# Editing an antibody Fv against a Rhodococcus phosphopantetheine-binding protein

Target, the phosphopantetheine-binding protein: MRRAEPGSASSTDIIEYMNHFTRERIDHDIAEVLFVDAEDLTPQTNLLDLGLESIRLQMLVDRWRAAGMSVDFGNLGRDLTLEHWYSVLCTEHDIAQT

Starting Fv, numbered sequentially along each chain: VH: QVQLQESGPGLVKPSETLSLTCTVSGGSISSGDYNWGWIRQPPGKGLEWIGSILGNSFTSYNPSLKSRVTISVDTSKNQFSLKMNSMTAADTAVYYCARLGLDFEYYYGPSTTSYLDYWGQGTLVTVSS VL: QSALTQPPSVSGAPGQRVAISCTGSSANIGAGYAVHWYQQLPRTAPKLLIYGNNKRYSGVPDRFSGSQSGTSASLVITGLQPEDEADYFCQSGEKKSPSTVFGTGTKVTVL

Structure prediction before any mutation:
């Protein structure tokens, strides 16, 4: 965990952003770790087709657990499509609206 | 503290399959907190990463070895295993199991590298007829 | 995306400073991937020494330090002691690959 630098954005704003687990957040994190454009991700996207493997998966899980998410590997591993992952990870939003 | 111990045969015949097991104490493989990996070192030479497993099913393999390597977990025994098919004399090496961690400072960026912070003692595997 | 290159050997007298280079490319160290360092004493398993370019692992003396610049990294041992005689390996990742790569290894000899 890192402290905010002097003169940076408010730590309250950062905490509020990190505590919201949205499709946009998940897409951003996946796109960054797998070197793809977030705008190319769809609910039908299969993460194996994007090259997901255990090292990149650990990067995502570590990031999400540091943000306070409870990540269930067994459930995630049953279906590697993004719509399944949204349903597991996005507890605050109705998946049908995204 | 986390401890790792390799077990398996020290001698394998050419063309046969190597099977090694790493027993982990002081940490849980299935929790998914860490990747668990295999590394080998031919006598007098450098280190080569073979592959790793996260949880009980997500693997990553060295592309040069991927076609003949399988890593798996036995959660009831807290063990992970290496199978390597079609062994040759070039596969003679000390085989290590290890735990892979990520640098905490890089949680928020794509450019992190796993480090290996706990290692087994290693087991020499000789491929000879 | 090649192996990381290290000098095969370096040597120094007790109390001296030695430096071990780890040369990579724009695909690994130059892309910002962190470098880790391992010490392997004779007939033992490697041990993590430095992680994240410059952070000492628990129990590692402060005479060991690491740095990174450009496409290369360096491990420095000051106040060289007889027990520092070992093989040292760097390690890093690669862009768009799950693979981890090790350096070619450097034998440190204490004269």
């Amino acid at each position: 965990m890192r402290r905010a630098e002097p003169g940076s954005a408010s730590s309250t704003d950062i905490i509020e952003y990190m505590n919201h687990f949205t499709r946009e957040r998940i897409d951003h994190d996946i796109a960054e770790v797998l070197f793809v454009d977030a705008e190319d991700l769809t609910p039908q996207t299969n993460l194996l087709d994007l090259g997901l493997e255990s090292i990149r998966l650990q990067m995502l899980v570590d990031r999400w657990r540091a943000a306070g998410m409870s990540v269930d590997f067994g459930n995630l591993g049953r279906d590697l499509t993004l719509e399944h992952w949204y349903s597991v990870l996005c507890t605050e939003h109705d998946i049908a609206q995204t | 503290q986390v401890q790792l111990q390799e077990s398996g045969p020290g001698l394998v015949k050419p063309s046969e399959t190597l099977s090694l097991t790493c027993t982990v104490s002081g940490g849980s493989i299935s929790s998914g907190d860490y990747n668990w990996g295999w590394i080998r070192q031919p006598p007098g030479k450098g280190l080569e990463w073979i592959g790793s497993i996260l949880g009980n099913s997500f693997t990553s393999y060295n592309p040069s070895l991927k076609s003949r390597v399988t890593i798996s977990v036995d959660t009831s025994k807290n063990q992970f295993s290496l199978k390597m098919n079609s062994m040759t004399a070039a596969d003679t090496a000390v085989y290590y199991c290890a735990r892979l961690g990520l640098d905490f400072e890089y949680y928020y960026g794509p450019s992190t590298t796993s480090y290996l912070d706990y290692w087994g003692q290693g087991t020499l595997v000789t491929v000879s007829s | 995306q090649s192996a990381l290159t290290q000098p095969p050997s370096v040597s120094g007298a007790p109390g001296q400073r030695v430096a071990i280079s780890c040369t990579g490319s724009s695909a690994n160290i130059g892309a910002g991937y962190a470098v880790h360092w391992y010490q392997q004493l004779p007939r033992t398993a490697p041990k993590l020494l430095i992680y994240g370019n410059n952070k000492r692992y628990s129990g590692v003396p402060d005479r060991f330090s690491g740095s990174q610049s450009g496409t290369s990294a360096s491990l420095v041992i000051t106040g060289l002691q007889p027990e520092d005689e070992a093989d040292y390996f760097c390690q890093s990742g690669e862009k768009k690959s799950p693979s981890t790569v090790f350096g070619t290894g450097t034998k440190v000899t204490v004269l």

All structures and binding effects described here were computed, not measured.

## 1. Heavy F58D + light K96F

Predicted binding deteriorated sharply after heavy F58D + light K96F. Heavy F58, in CDR-H2, had rested against target S54, L57, G77 and L80, and light K96 against target F35. The design could not be placed reliably. Putting a charge beside the target's leucines may have been costly, but neither edit was tested alone.

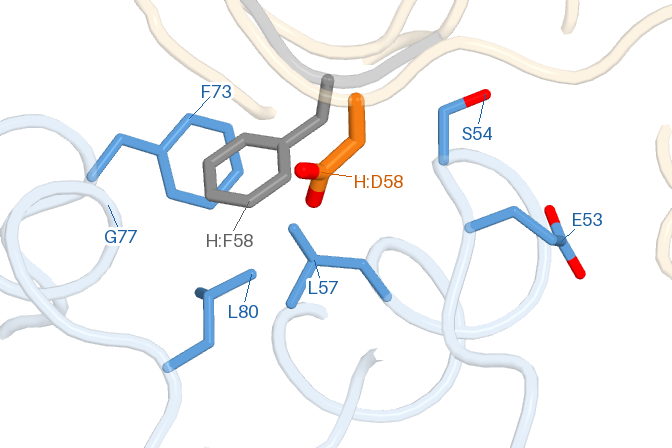
Heavy F58D laid onto the earlier pose, with the old side chain gray, the new one orange, and target residues including L57 and L80 blue. Throughout, dashed lines are the polar contacts of just the one model drawn; the description keeps to bonds found in a majority of the models.

## 2. Heavy N35Q + heavy F104Y

Per the model, heavy N35Q + F104Y lowered affinity. Heavy N35, in CDR-H1, had hydrogen-bonded to target S54 and Q58 and to the S54 backbone. The longer glutamine lost that backbone bond, the pose shifted, and heavy T59 and S60 lost their bonds to the target. This probably outweighed a new hydrogen bond from heavy Y104 to target D62.

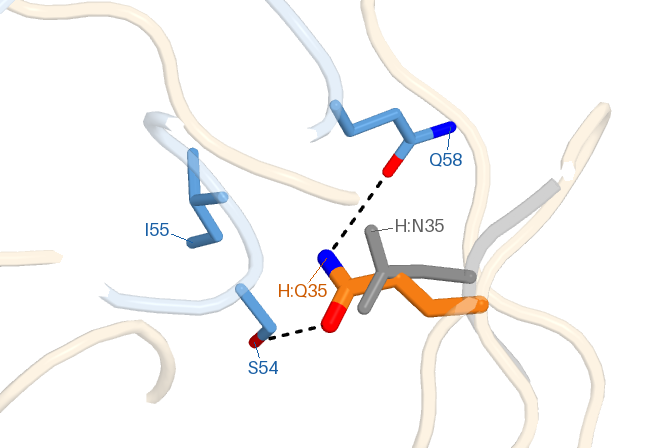
Heavy N35Q with target S54, I55 and Q58.

## 3. Heavy L100H + heavy G109A

For heavy L100H + G109A, computed affinity stayed about level with the current lead, which was kept. In CDR-H3, heavy H100 met target I55 more fully than leucine had, while heavy A109 made no lasting contact. Heavy Y106 gained contact with target R63 as heavy Y107 lost its backbone bond there, suggesting an even trade.

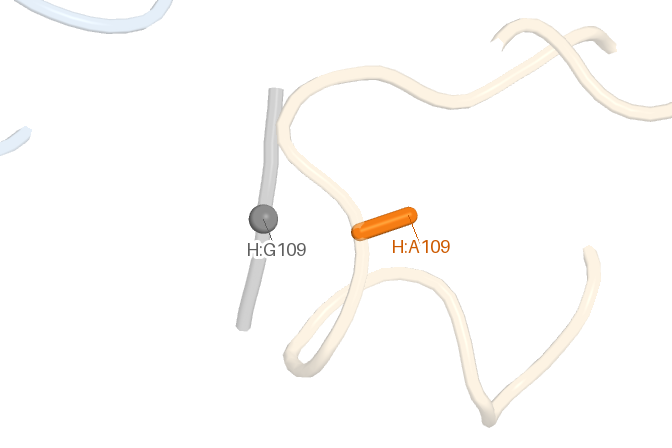
Heavy G109A, with the old binder laid onto the new pose and no target residue close enough to draw.

## 4. Heavy N35S + heavy S114I

According to the prediction, heavy N35S + S114I made the binder much worse at holding the target. No dependable pose emerged. Serine may be too short to reproduce the hydrogen bonds of heavy N35, although added bulk at heavy 114, near target I55, could also have hurt.

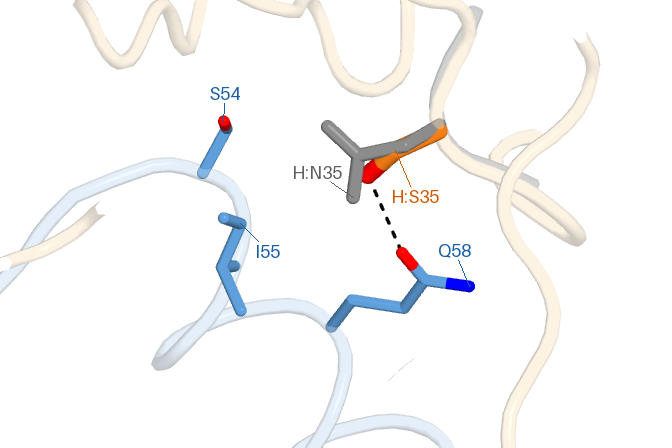
Heavy N35S with target S54, I55 and Q58.

## 5. Light K96Y + light P98V

Modelled binding remained comparable after light K96Y + P98V, and neither edit was kept. In CDR-L3, light Y96 gave up the lysine's contact with target F35, which therefore seemed dispensable. Light V98, small and nonpolar like proline, still lay against target E53.

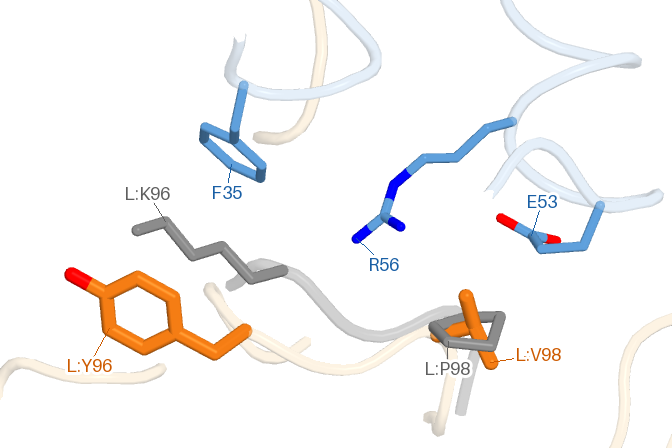
Light K96Y + P98V with target F35, E53 and R56.

## 6. Heavy S52T + heavy L100N

The model indicated that heavy S52T + L100N greatly lowered affinity. Heavy T52 lost the serine's hydrogen bond to target S54, and heavy N100 lost the leucine's faint contact with target I55 and Q58. The pose shifted, breaking the backbone bond between heavy T59 and target S54. Threonine's extra methyl may have crowded this site, but either edit could be responsible.

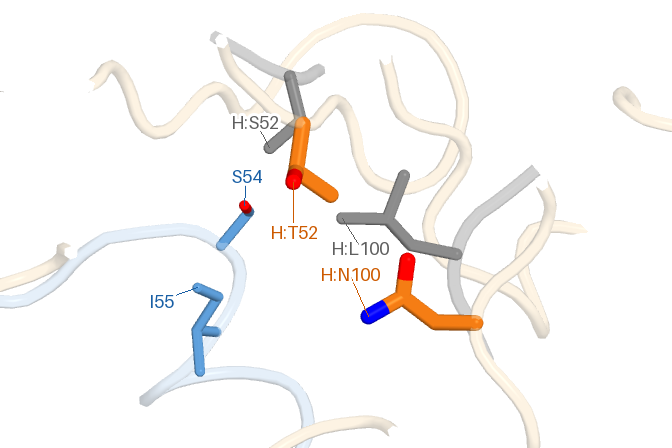
Heavy S52T + L100N with target S54 and I55.

## 7. Heavy L100R + light K96Y

For heavy L100R + light K96Y, predicted affinity fell far below the current lead. Heavy R100 lay against target I55, light Y96 reached target L50, and heavy P110 left target E32. Since light K96Y had been tolerated in design 5, the likelier cause was arginine's charge beside a hydrophobic residue.

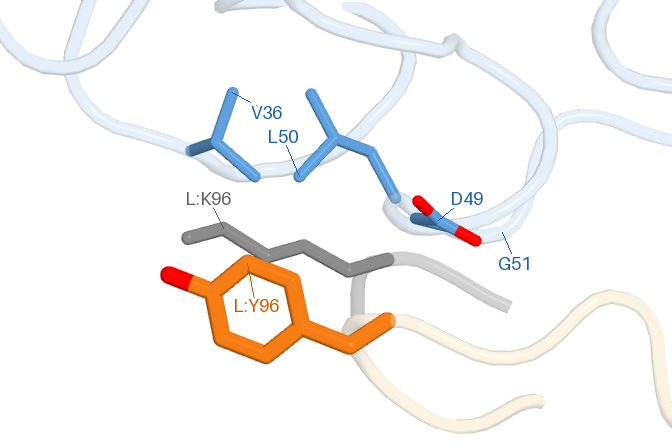
Light K96Y near target V36, D49 and L50, with the old binder laid onto the new pose.

## 8. Heavy G32P + heavy N35Q

Heavy G32P + N35Q was predicted to leave the binder far worse at holding the target. Its placement was too uncertain to read contacts. Glutamine may again have disturbed the bonding to target S54, while proline could have restricted CDR-H1 where glycine had skimmed target R65 and F73.

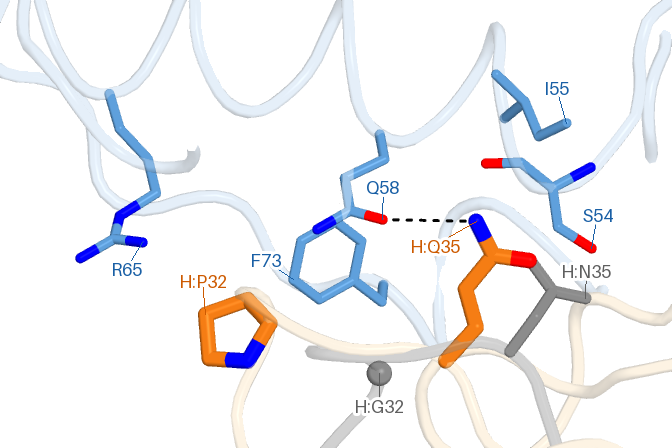
Heavy G32P + N35Q with target S54, Q58, R65 and F73.

## 9. Heavy S31N + light P98V

Computed binding changed little after heavy S31N + light P98V, so the starting design remained the current lead. Heavy N31 only grazed target R65 and F73, losing a backbone bond to R65 that apparently mattered little. Light V98 again preserved contact with target E53.

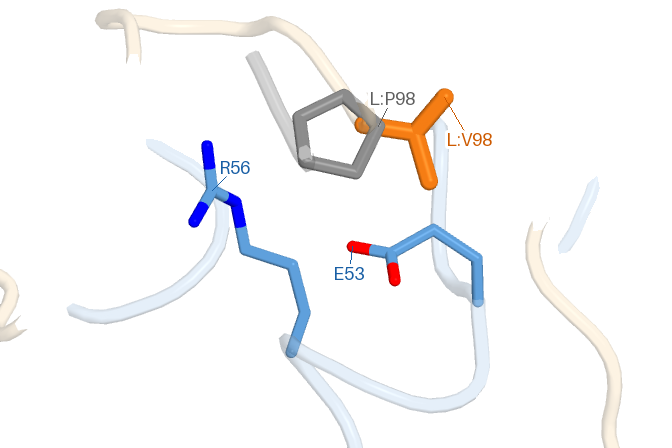
Light P98V with target E53 and R56.

## 10. Heavy D33S + heavy S60R

Per the model, heavy D33S + S60R reduced affinity. The salt bridge from heavy D33 to target R65 disappeared, as did the hydrogen bonds from heavy S60 to target E53 and S54. In a different pose, heavy S33 bonded to target E53 and R56, and heavy R60 paired with target E32 and D37. The new salt bridges apparently did not repay the loss of the original arrangement.

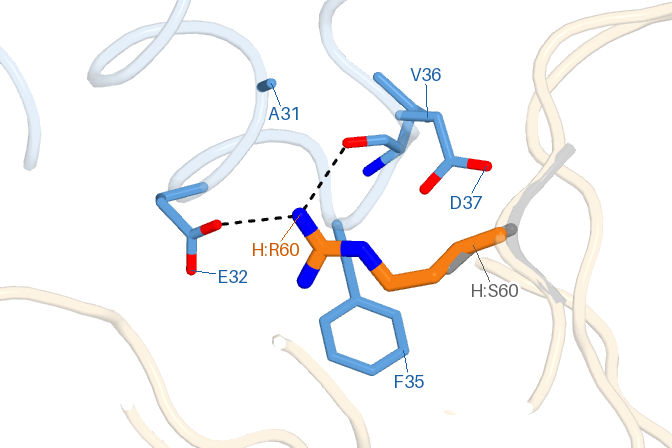
Heavy S60R near target E32, F35, V36 and D37, with the old binder laid onto the new pose.

## 11. Heavy F58A + heavy Y108M

For heavy F58A + Y108M, predicted affinity rose, and this design became the current lead. Heavy A58 kept contact only with target S54. Heavy M108 exchanged the tyrosine's contact with target M18 for a backbone hydrogen bond to target R63, and heavy P110 reached target V33.

Either edit could explain the gain. The ring at heavy 58 was evidently dispensable, so its removal alone was unlikely to explain design 1.

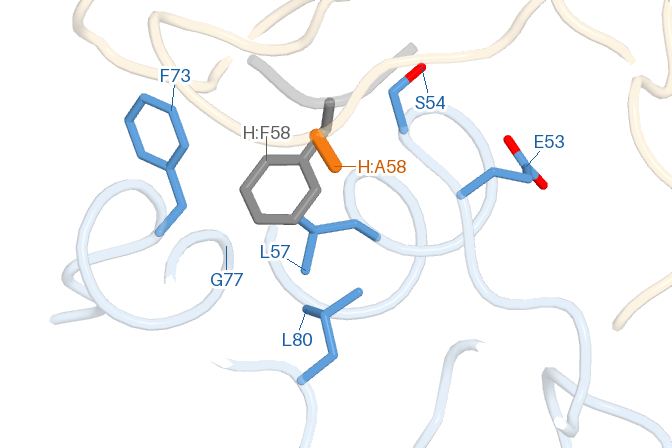
Heavy F58A with target S54, L57, G77 and L80.

## 12. Heavy Y34E + heavy L102Y

According to the prediction, heavy Y34E + L102Y greatly weakened the current lead's hold on the target. No trustworthy pose was found. Heavy L102 had nestled against target Q58 and M59, where tyrosine may be too large. The new charge at heavy 34, close to target Q58, was another possible cause.

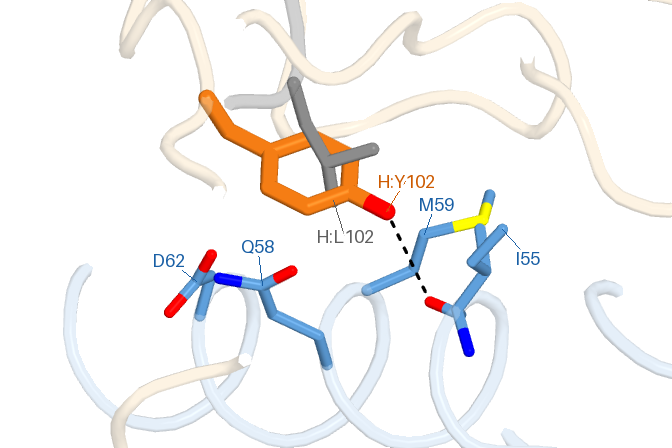
Heavy L102Y with target I55, Q58, M59 and D62.

## 13. Heavy S31T + light S97Q

Modelled binding deteriorated after heavy S31T + light S97Q. Heavy T31 stayed at the fringe near target R65, and light Q97 gained a backbone bond to target R56. However, backbone bonds from heavy N35 to target Q58 and from heavy M108 to target R63 were lost, and these may have mattered more.

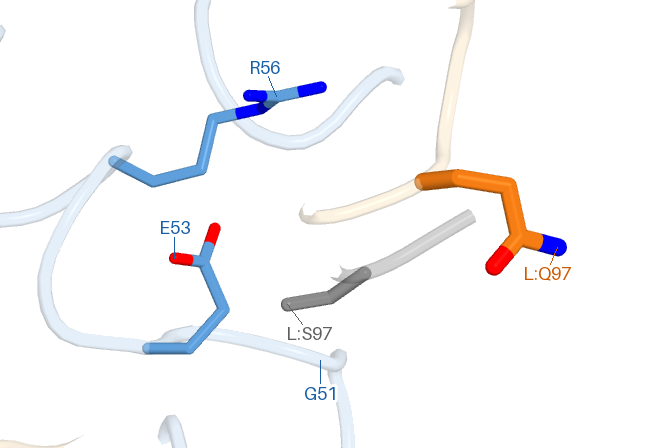
Light S97Q with target G51, E53 and R56.

## 14. Heavy N35L + heavy M108Q

In the model, heavy N35L + M108Q lowered affinity steeply. The complex was too uncertain to interpret. Leucine resembles asparagine in size, but its side chain cannot hydrogen-bond to target S54 or Q58. That was a plausible cause, though the effect of heavy M108Q could not be separated.

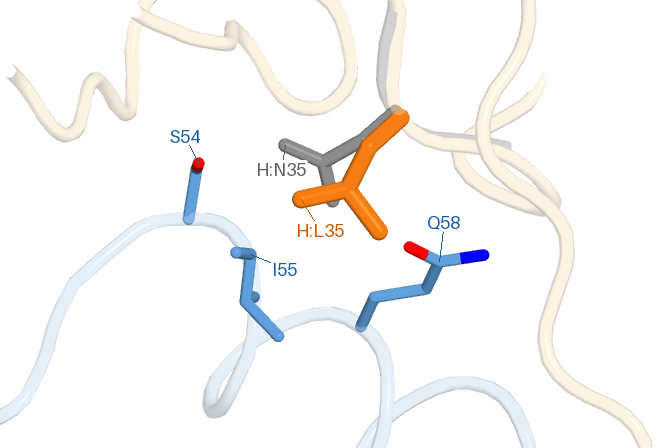
Heavy N35L laid onto the earlier pose, with target S54, I55 and Q58.

## 15. Heavy G32D + heavy N35Y

For heavy G32D + N35Y, expected affinity dropped far below the current lead. Without a reliable pose, the reason could only be inferred. Tyrosine probably overfilled the space beside target S54, I55 and Q58, and replacing glycine may have strained the loop.

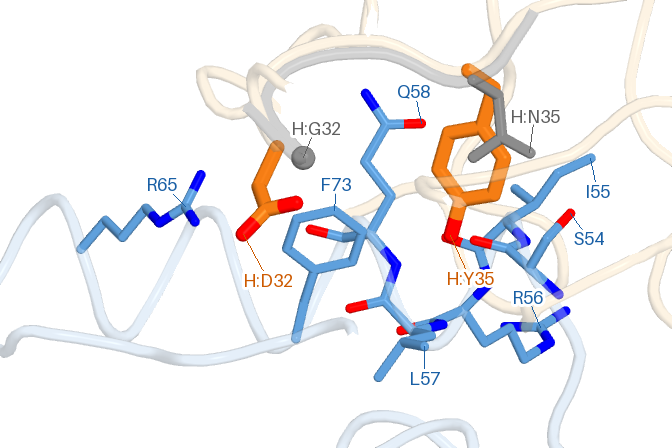
Heavy G32D + N35Y laid onto the earlier pose, with target S54, I55, Q58, R65 and F73.

## 16. Heavy F104Y + heavy M108I

According to the prediction, heavy F104Y + M108I made the binder better at holding the target, and both edits were kept. Heavy I108 retained the backbone bond to target R63 and added packing against target M59, D62 and R63. Heavy Y104 only brushed target D62. Heavy Y107 gained a hydrogen bond to target E32, while heavy P110 left target V33.

The contacts suggested that branched, hydrophobic isoleucine suited this helix face, but neither edit was isolated.

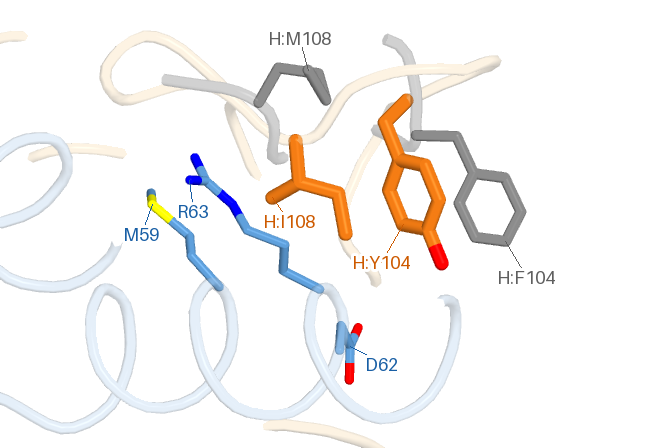
Heavy F104Y + M108I with target M59, D62 and R63.

## The final design and what the target wants

Design 16 was the best overall, carrying heavy F58A + F104Y + M108I, and was predicted to bind far better than the start.

Final sequence: VH: QVQLQESGPGLVKPSETLSLTCTVSGGSISSGDYNWGWIRQPPGKGLEWIGSILGNSATSYNPSLKSRVTISVDTSKNQFSLKMNSMTAADTAVYYCARLGLDYEYYIGPSTTSYLDYWGQGTLVTVSS VL: QSALTQPPSVSGAPGQRVAISCTGSSANIGAGYAVHWYQQLPRTAPKLLIYGNNKRYSGVPDRFSGSQSGTSASLVITGLQPEDEADYFCQSGEKKSPSTVFGTGTKVTVL

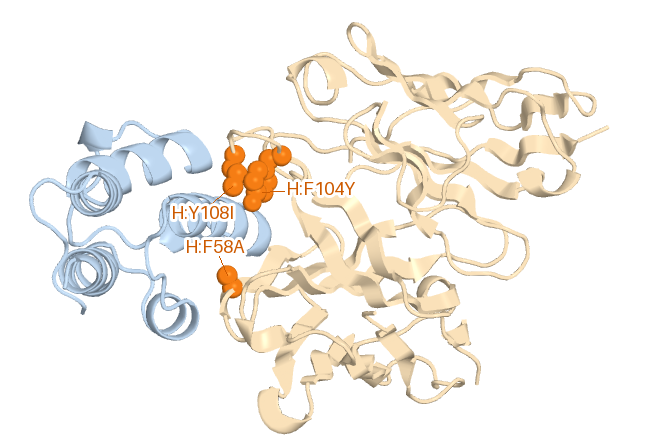
The final complex, with the target pale blue, the binder pale orange, and side chains that differ from the start as orange spheres.

The predictions favored a compact polar network around target E53, S54 and Q58: asparagine at heavy 35, serines at heavy 52 and 60, and the backbone of heavy T59. Every design that replaced heavy N35 fared worse, although each carried a second edit. Beside this network, the best design kept acidic heavy D33 opposite target R65, heavy L54 against target L57 and F73, and heavy L102 against target Q58 and M59.

The favored changes, made in pairs, included a small nonpolar residue at heavy 58 and an aliphatic one at heavy 108, facing target M59, D62 and R63. Light 96 and 98 tolerated some change without benefit.

The predictions argued against designs with charge at heavy 58 or 100, near hydrophobic target residues, extra bulk at heavy 52, 60 or 102, or loss of glycine at heavy 32. They favored adding contacts while leaving the network around target S54 intact.